Engineer: The target is the alkyl hydroperoxide reductase subunit C/thiol specific antioxidant domain-containing protein from Bacillaceae.

Target sequence: MDFSLPQLSTNQTWQLSKEAAGRAVMLTFWTSWCPDSERDLAAKMPLAAHADQNKLQFVTVNVTGREGDVDLQAYLQKRGWDFLVLQDRGTALYDHFNCKGVPTTVLLNNRHEQTAQFGEQAKLPDILAELASLID

Starting minibinder sequence: NMMTDEELLKLIKSMMAGARVVFALYMKFKRSGISPELRQIFVNVLKDPKSEVEELMKKYGGGTREELEELKKLLEEFISYIEQ

Here is the predicted structure of the unmutated complex.
Amino acid sequence: MDFSLPQLSTNQTWQLSKEAAGRAVMLTFWTSWCPDSERDLAAKMPLAAHADQNKLQFVTVNVTGREGDVDLQAYLQKRGWDFLVLQDRGTALYDHFNCKGVPTTVLLNNRHEQTAQFGEQAKLPDILAELASLID
Amino acid sequence: NMMTDEELLKLIKSMMAGARVVFALYMKFKRSGISPELRQIFVNVLKDPKSEVEELMKKYGGGTREELEELKKLLEEFISYIEQ
């Protein structure tokens, strides 16, 4: 599968097949108003710091169609977060993965086939267990 | 309420399988270098089931005691290895 979305920080297009070529992917769908999204992103930070060296692309998707009037760059700066943020086209990618809420975590293998999906009730051990099969 | 011996044995086997998968992932991350913060994530992930096993051992004392002790020992060995 493939998709293209603008990056929050640069407004440049990010394309899955080009930017994550040969890498497994962890997608996190989130909104700024959601406390569970914030806790989930914070918990993933140490893992995100090791993603590149393990051929894992750590990607987040802000569900812009579910945001209100918010300064997302200020939101991230206040938290010291600099991870990749893609801006959904309304809820288009969110809907493509049939997300039932935020946070949602989607795992893609290095051929960008979906191997797992976790909703807001997911536990970190379960996500890590599915990630294990994606890391050589 | 209380689990049957069969239900508890299935839970124990599931917890053992999960612990082995998480430990395998730790070993993969360790190969390329691992930060103290990520190391602590793995420790915390294994401490939760260890605490659950300890509570189960207080509650169940019969035919599954040996299996609970085996699971506890496995979790302790993994945590100890990661913390070294």

Analyst: Every structure and outcome here is a computed prediction, not a measurement.

Engineer: Do the changes G18A, I41W and P49M in the binder hurt its binding?

Analyst: Yes, predicted binding is weaker, so the starting design remains the incumbent. On the binder's second helix, I41 touches only target P46, whereas W41 also reaches L47, L124 and L128 and hydrogen-bonds to the backbone of A43. Binder M49 meets target P125, binder A18 finds no steady partner, and binder E37 loses target P46. These mostly added contacts don't explain the decline.

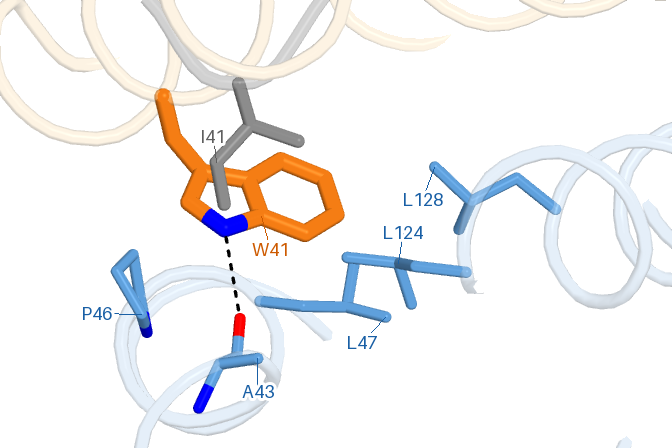
Binder change I41W, with the old side chain in gray, the new in orange, and target A43, P46, L47, L124 and L128 in blue. Dashes in these pictures mark polar contacts in a single prediction; the text counts only contacts that most of the models share.

Engineer: Do L25E, R31K and I34V improve complementarity with the target?

Analyst: No, modelled binding is far worse, with no reliable bound arrangement. In the incumbent, L25 on the first helix lies against target L128, L131, A132 and I135, R31 hydrogen-bonds to the backbone of target D136, and loop residue I34 grazes target H50. Burying a charge in that hydrophobic patch is probably costly, though L25E isn't tested alone.

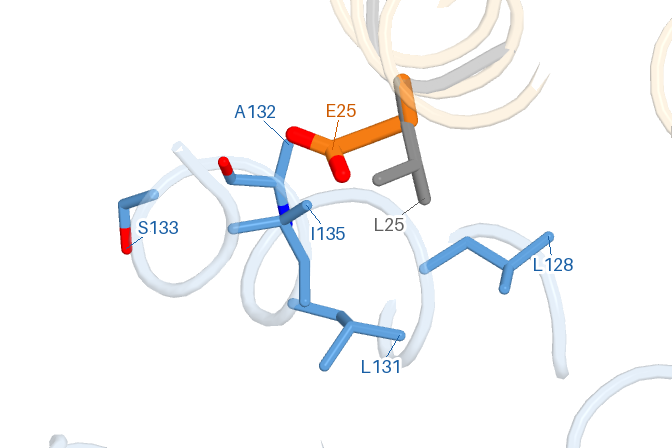
Binder change L25E, overlaid on the incumbent's pose, with target L128, L131, A132 and I135.

Engineer: Is K28I with F29N a gain-of-affinity pair?

Analyst: No, predicted affinity falls sharply, and the binder's placement becomes uncertain. Isoleucine cannot make the side-chain hydrogen bonds that binder K28 offers the backbone of target A132 and I135. Asparagine lacks the ring that binder F29 rests on target L47, H50 and N54. Either loss could be responsible.

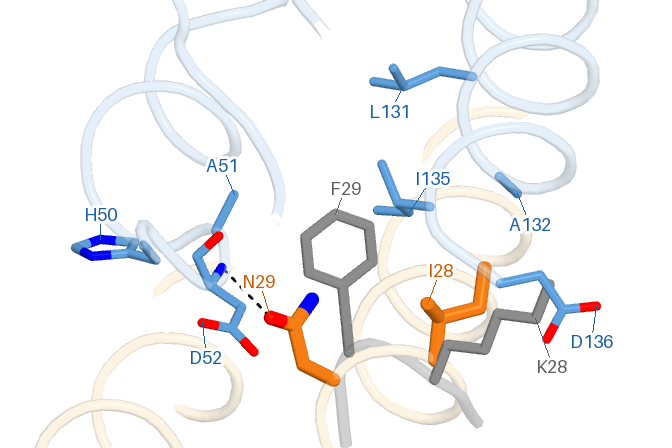
Binder changes K28I and F29N, with target H50, A132, I135 and D136.

Engineer: Is the mutant with L25M, I41A and V45F a worse binder than the incumbent?

Analyst: Yes, it is predicted to bind far worse, and its contacts can't be trusted. The changes disturb binder L25 by target L128 and L131, binder I41 by target P46, and binder V45 by target P125. All the replacements are hydrophobic, so that property alone seems insufficient.

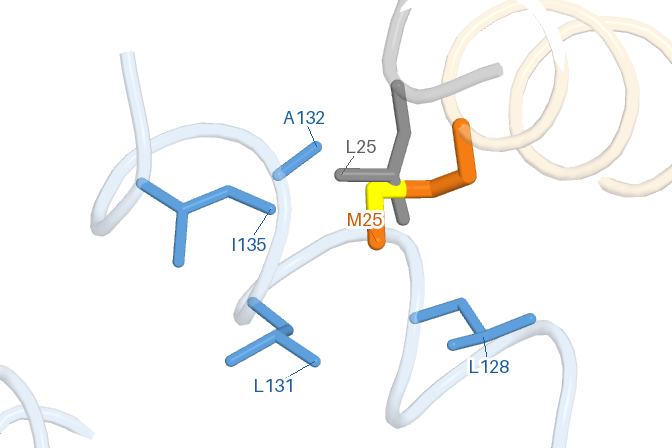
Binder change L25M, with target L128, L131, A132 and I135.

Engineer: Is the mutant with R31E, E37Q and I41H expected to bind less well than the incumbent?

Analyst: Yes, much weaker binding is predicted, with no dependable complex. Glutamate at binder position 31 gives up arginine's hydrogen bond to target D136 and may repel that acidic residue. Binder E37 and I41 both lean on target P46, where histidine may be too polar. The individual effects can't be separated.

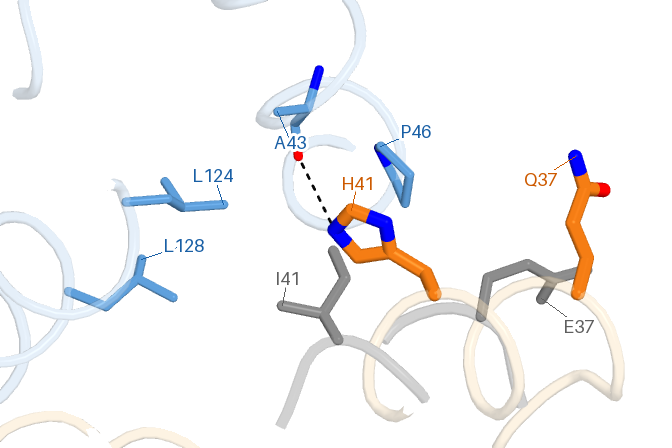
Binder changes I41H and E37Q, with target A43, P46, L124 and L128.

Engineer: Does I41F alone hurt binding?

Analyst: No, it is predicted to help, and this mutant becomes the incumbent. Phenylalanine keeps isoleucine's contact with target P46 and adds L47, L124 and L128, apparently bridging hydrophobic residues on neighbouring helices. Elsewhere, binder V22 gains target A129, binder F29 trades target H50 and N54 for A51 and D52, and binder S35 loses its backbone hydrogen bond to target H50.

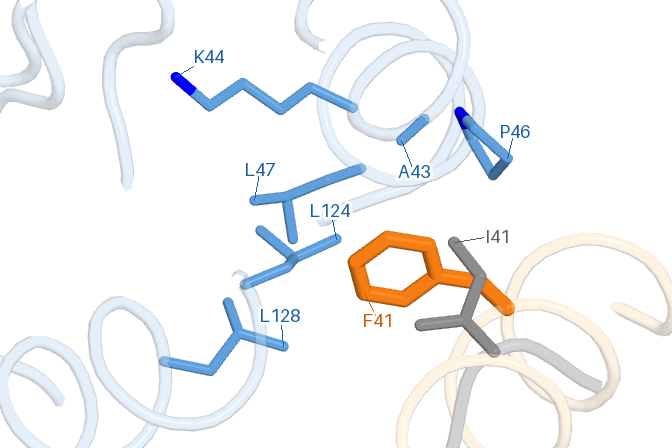
Binder change I41F, with target P46, L47, L124 and L128.

Engineer: Do L25F and L38F improve the fit at the interface?

Analyst: No, computed binding worsens greatly. Binder F25 keeps leucine's partners, and F38 on the second helix adds target P46 to L47 and H50. However, binder V22 loses target A129, and binder K28 no longer lies against target I135. The larger rings may crowd the interface, though the contacts hardly explain so large a drop.

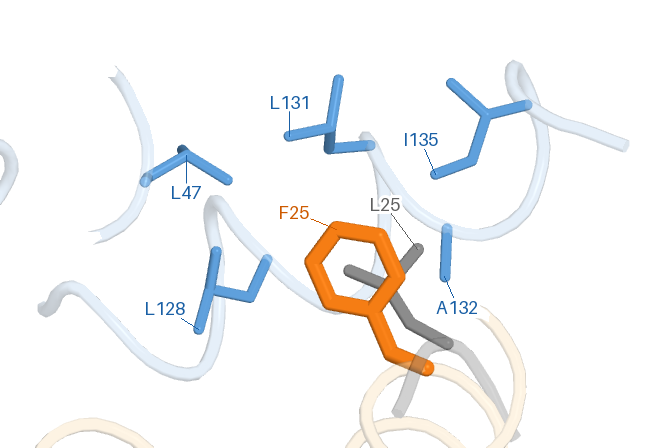
Binder change L25F, with target L47, L128, L131, A132 and I135.

Engineer: Do V21L, L38F and F41R bring a gain in affinity?

Analyst: No, predicted affinity is far lower, and no clear binding position emerges. Arginine puts a charge where binder F41 nestles among target L47, L124 and L128, a plausible penalty. Extra bulk at binder positions 21 and 38, facing target A129 and H50 respectively, could also contribute.

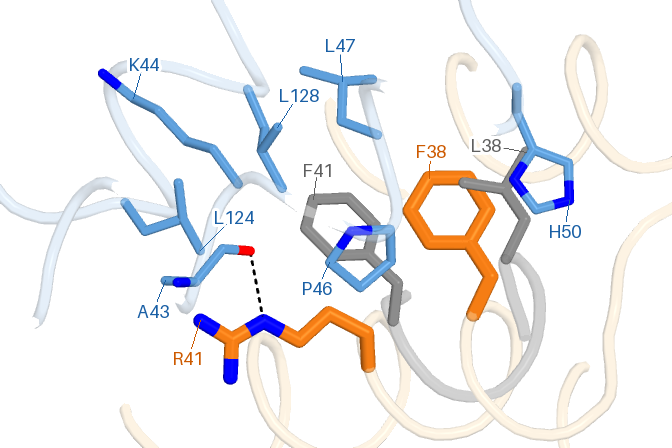
Binder changes F41R and L38F, with target P46, L47, H50, L124 and L128.

Engineer: Is the binder worse than the incumbent after L25V, F29M and S32A?

Analyst: Yes, its modelled binding is worse. Binder V25 keeps target L128 and A132 but falls short of L131 and I135. Binder M29 retains target L47 without A51 or D52, and binder A32 cannot make serine's hydrogen bond to target D52. Each change thins the interface, so the cost may be shared.

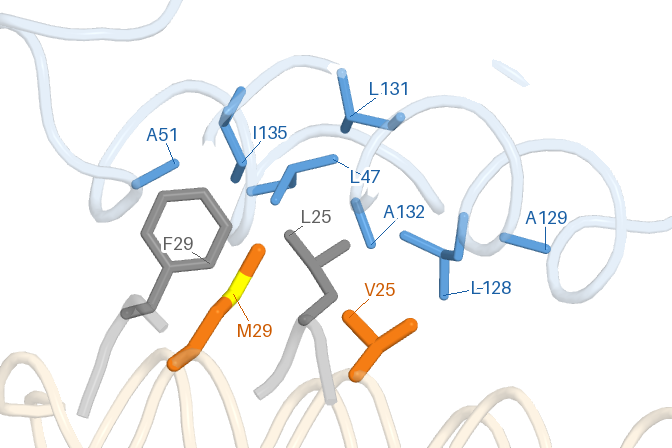
Binder changes L25V and F29M, with target L47, A51, L128, L131, A132 and I135.

Engineer: Would one expect the mutant with K28I and F41Y to bind less well?

Analyst: Yes, far weaker binding is predicted, and the bound structure is doubtful. K28I again removes hydrogen bonds to the backbone of target A132 and I135, while tyrosine brings a hydroxyl toward the target leucines around binder F41. Both mutants with K28I fare badly, but neither isolates it.

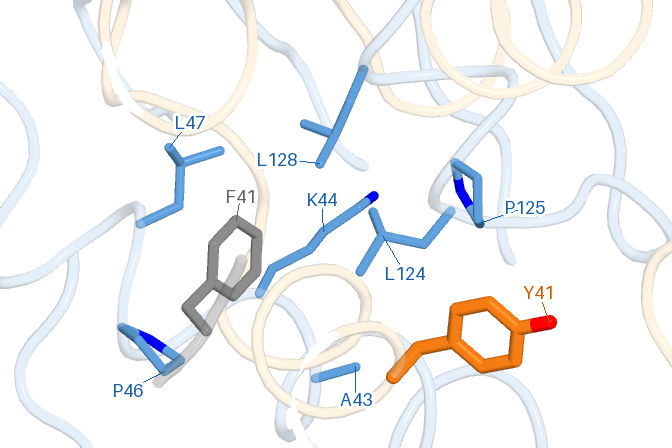
Binder change F41Y, overlaid on the incumbent's pose, with target P46, L47, L124 and L128.

Engineer: Do F29V and P49L hurt binding?

Analyst: Yes, they weaken predicted binding. Binder F29 covers target L47, A51 and D52, whereas valine touches only N54, and binder L25 loses target L131. Binder L49 sits more firmly on target P125 than proline does, but that apparently fails to offset the losses.

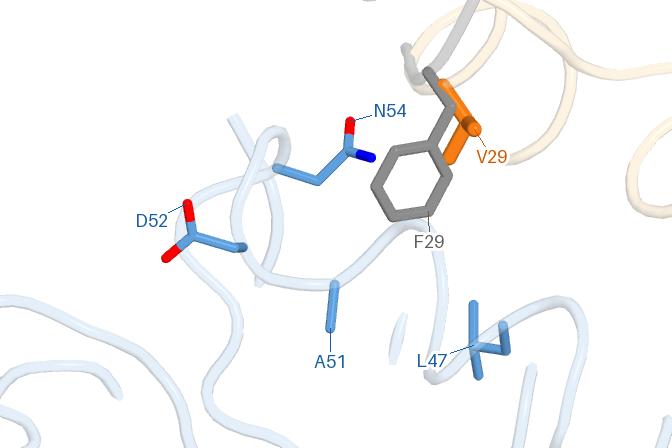
Binder change F29V, with target L47, A51, D52 and N54.

Engineer: Does L25I improve complementarity?

Analyst: No, predicted binding is far worse, and the binder can't be placed with confidence. Isoleucine matches leucine in size but branches closer to the backbone. Since this change comes alone, it suggests that leucine's particular shape matters against target L128, L131, A132 and I135.

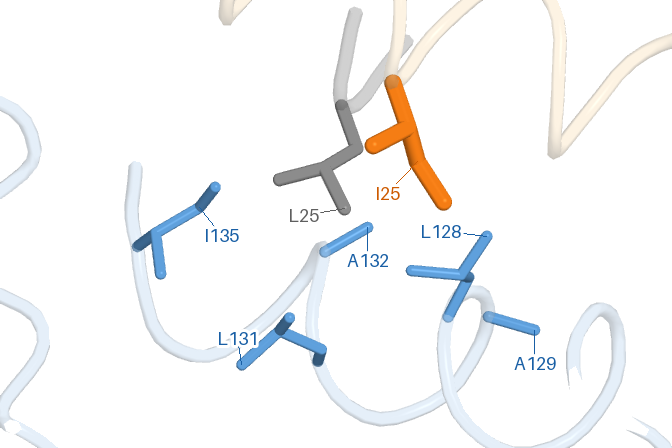
Binder change L25I, with target L128, L131, A132 and I135.

Engineer: Is V21G with F41W a gain-of-affinity combination?

Analyst: Yes, predicted affinity improves greatly, making this the incumbent. Binder W41 keeps target P46, L47 and L128, loses L124, and hydrogen-bonds to the backbone of A43. Where binder V21 presses on target A129, glycine only skims L128, A129 and A132. The new bond may help, or removing valine may let the helix settle better. Tryptophan also appears in the first mutant, which fares worse than the start, so it can't simply take the credit.

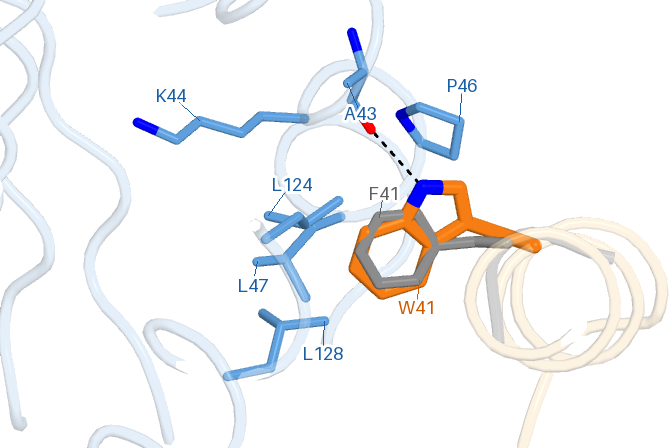
Binder change F41W, with target A43, P46, L47, L124 and L128.

Engineer: Is the binder worse after E37D and L38H?

Analyst: Yes, it is computed to bind worse than the incumbent. The shorter binder D37 loses glutamate's contact with target H50. Binder H38 hydrogen-bonds to target H50 and touches P46, but gives up leucine's contact with L47. The polar bond may be a poor exchange for that packing.

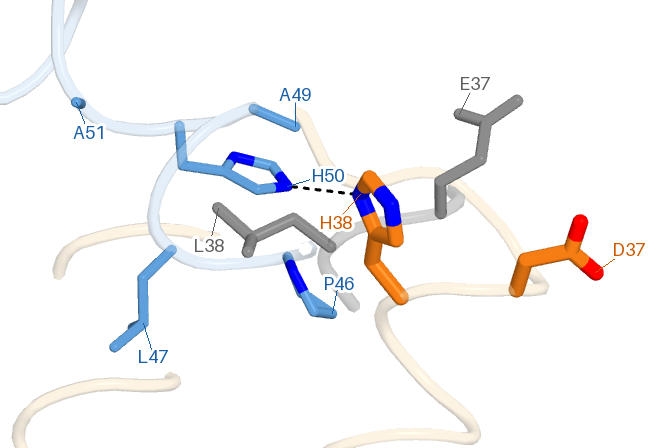
Binder changes L38H and E37D, with target P46, L47, H50 and A51.

Engineer: Is the mutant with G18T, W41F and P49M expected to bind less well than the incumbent?

Analyst: No, better binding is predicted, and all three changes pass into the new incumbent. Binder G18 and P49 only brush the target, whereas T18 rests on target P125 and D126, hydrogen-bonding to the latter, and binder M49 and V45 also engage P125. Binder F41 gives up the bond to target A43 but regains L124. Better coverage around target P125 is a plausible cause, though no change is isolated.

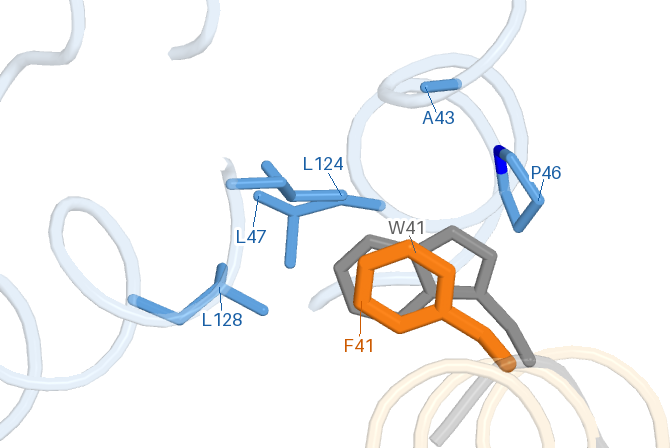
Binder change W41F, with target A43, P46, L47, L124 and L128.

Engineer: Does G21Y hurt binding?

Analyst: No, predicted binding is essentially unchanged, and the incumbent keeps glycine. Tyrosine makes firmer contact with target A129 and A132, while binder T18 loses its packing against target D126. There seems to be room for a ring, so small size is no strict requirement here.

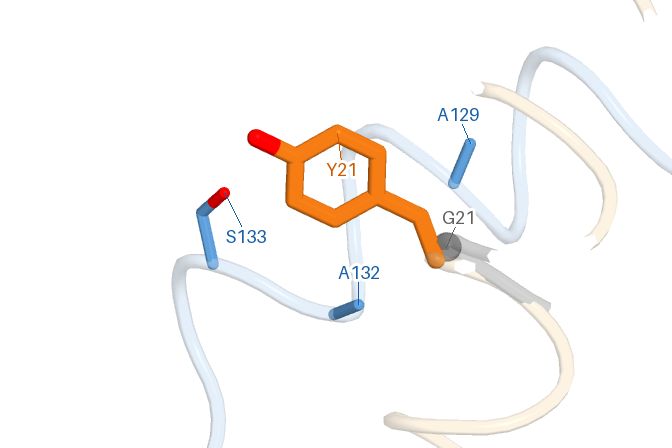
Binder change G21Y, with target A129, A132 and S133.

Engineer: Do S35Y, E37N and V45L improve complementarity?

Analyst: No, modelled binding worsens. In the binder's loop, S35 grazes target H50, but tyrosine finds no steady partner. Binder N37 keeps target H50, and binder L45 keeps target P125 while trading L128 for L124. Losses elsewhere may matter: binder F29 leaves target A51 and D52, and binder K28 loses its backbone hydrogen bond to target K55.

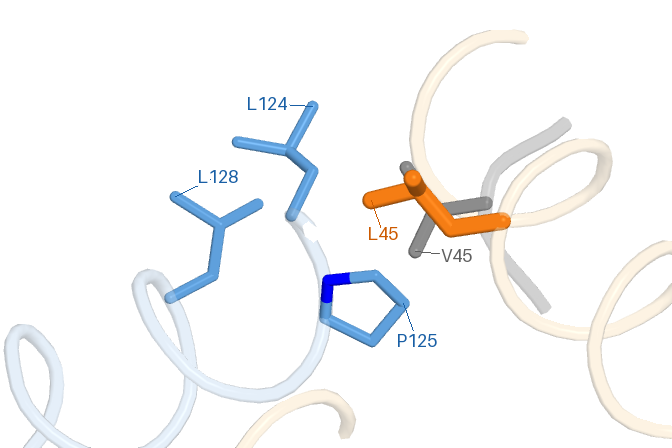
Binder change V45L, with target L124, P125 and L128.

Engineer: Is F29Y a gain-of-affinity substitution?

Analyst: No, predicted affinity is about the same, so the incumbent stays. The ring still meets target L47, A51, D52 and K55, exchanging L56 for I135. Hydrogen bonds from binder K28 to target K55 and binder S32 to target D52 disappear, but the preserved aromatic packing seems sufficient.

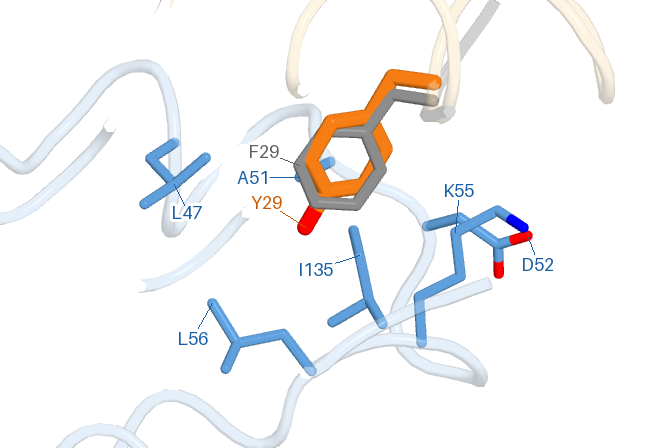
Binder change F29Y, with target L47, A51, D52, K55, L56 and I135.

Engineer: Is the mutant with V45I and E52F a worse binder than the incumbent?

Analyst: No, it is predicted to bind about the same, and neither change is kept. Binder I45 adds target L124 to valine's partners, P125 and L128. Binder F52 loses glutamate's salt bridge to target K123 and gains no steady contact. The effects may cancel, or both may be small.

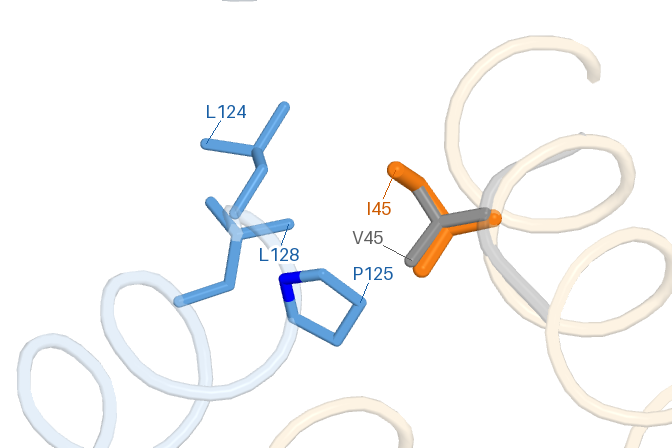
Binder change V45I, with target L124, P125 and L128.

Engineer: Which design is best overall?

Analyst: The incumbent carrying G18T, V21G, I41F and P49M. It is predicted to bind far better than the start, with a confidently modelled interface.

Its sequence: NMMTDEELLKLIKSMMATARGVFALYMKFKRSGISPELRQFFVNVLKDMKSEVEELMKKYGGGTREELEELKKLLEEFISYIEQ

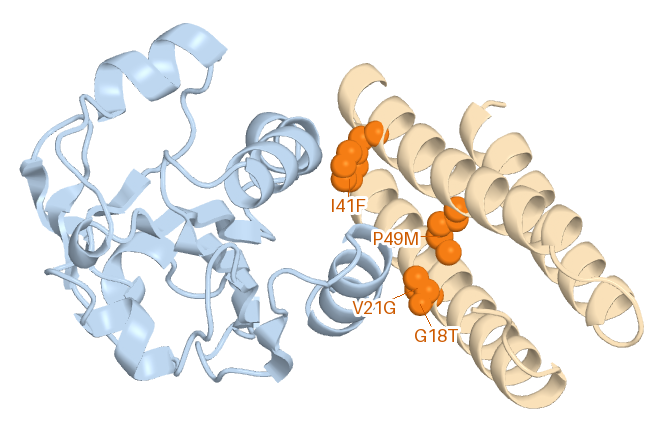
The final complex, with the target in pale blue, the binder in pale orange, and side chains that differ from the start as orange spheres.

Engineer: What does this target want from a binder?

Analyst: The predictions favor closely fitted hydrophobic side chains against its helices. Binder position 25 wants leucine against target L128, L131, A132 and I135; every mutant replacing it does worse. Binder position 41 favors phenylalanine among target P46, L47, L124 and L128, with tryptophan workable in some settings. Binder position 29 suits phenylalanine or tyrosine beside target L47, A51 and D52.

Around that core, the favored design keeps binder K28 bonded to the backbone of target A132 and I135, and binder L38 on target L47 and H50. Binder T18, V45 and M49 surround target P125, with the threonine also bonding to target D126, though support for these residues comes from combined changes. Binder position 21 accepts glycine or tyrosine.

The predictions argue against charges in the hydrophobic core, losing the ring at binder position 29, and replacing binder K28 or L38, again judging from combined changes. They also caution against assuming that a similar side chain, or an added contact, means a better fit.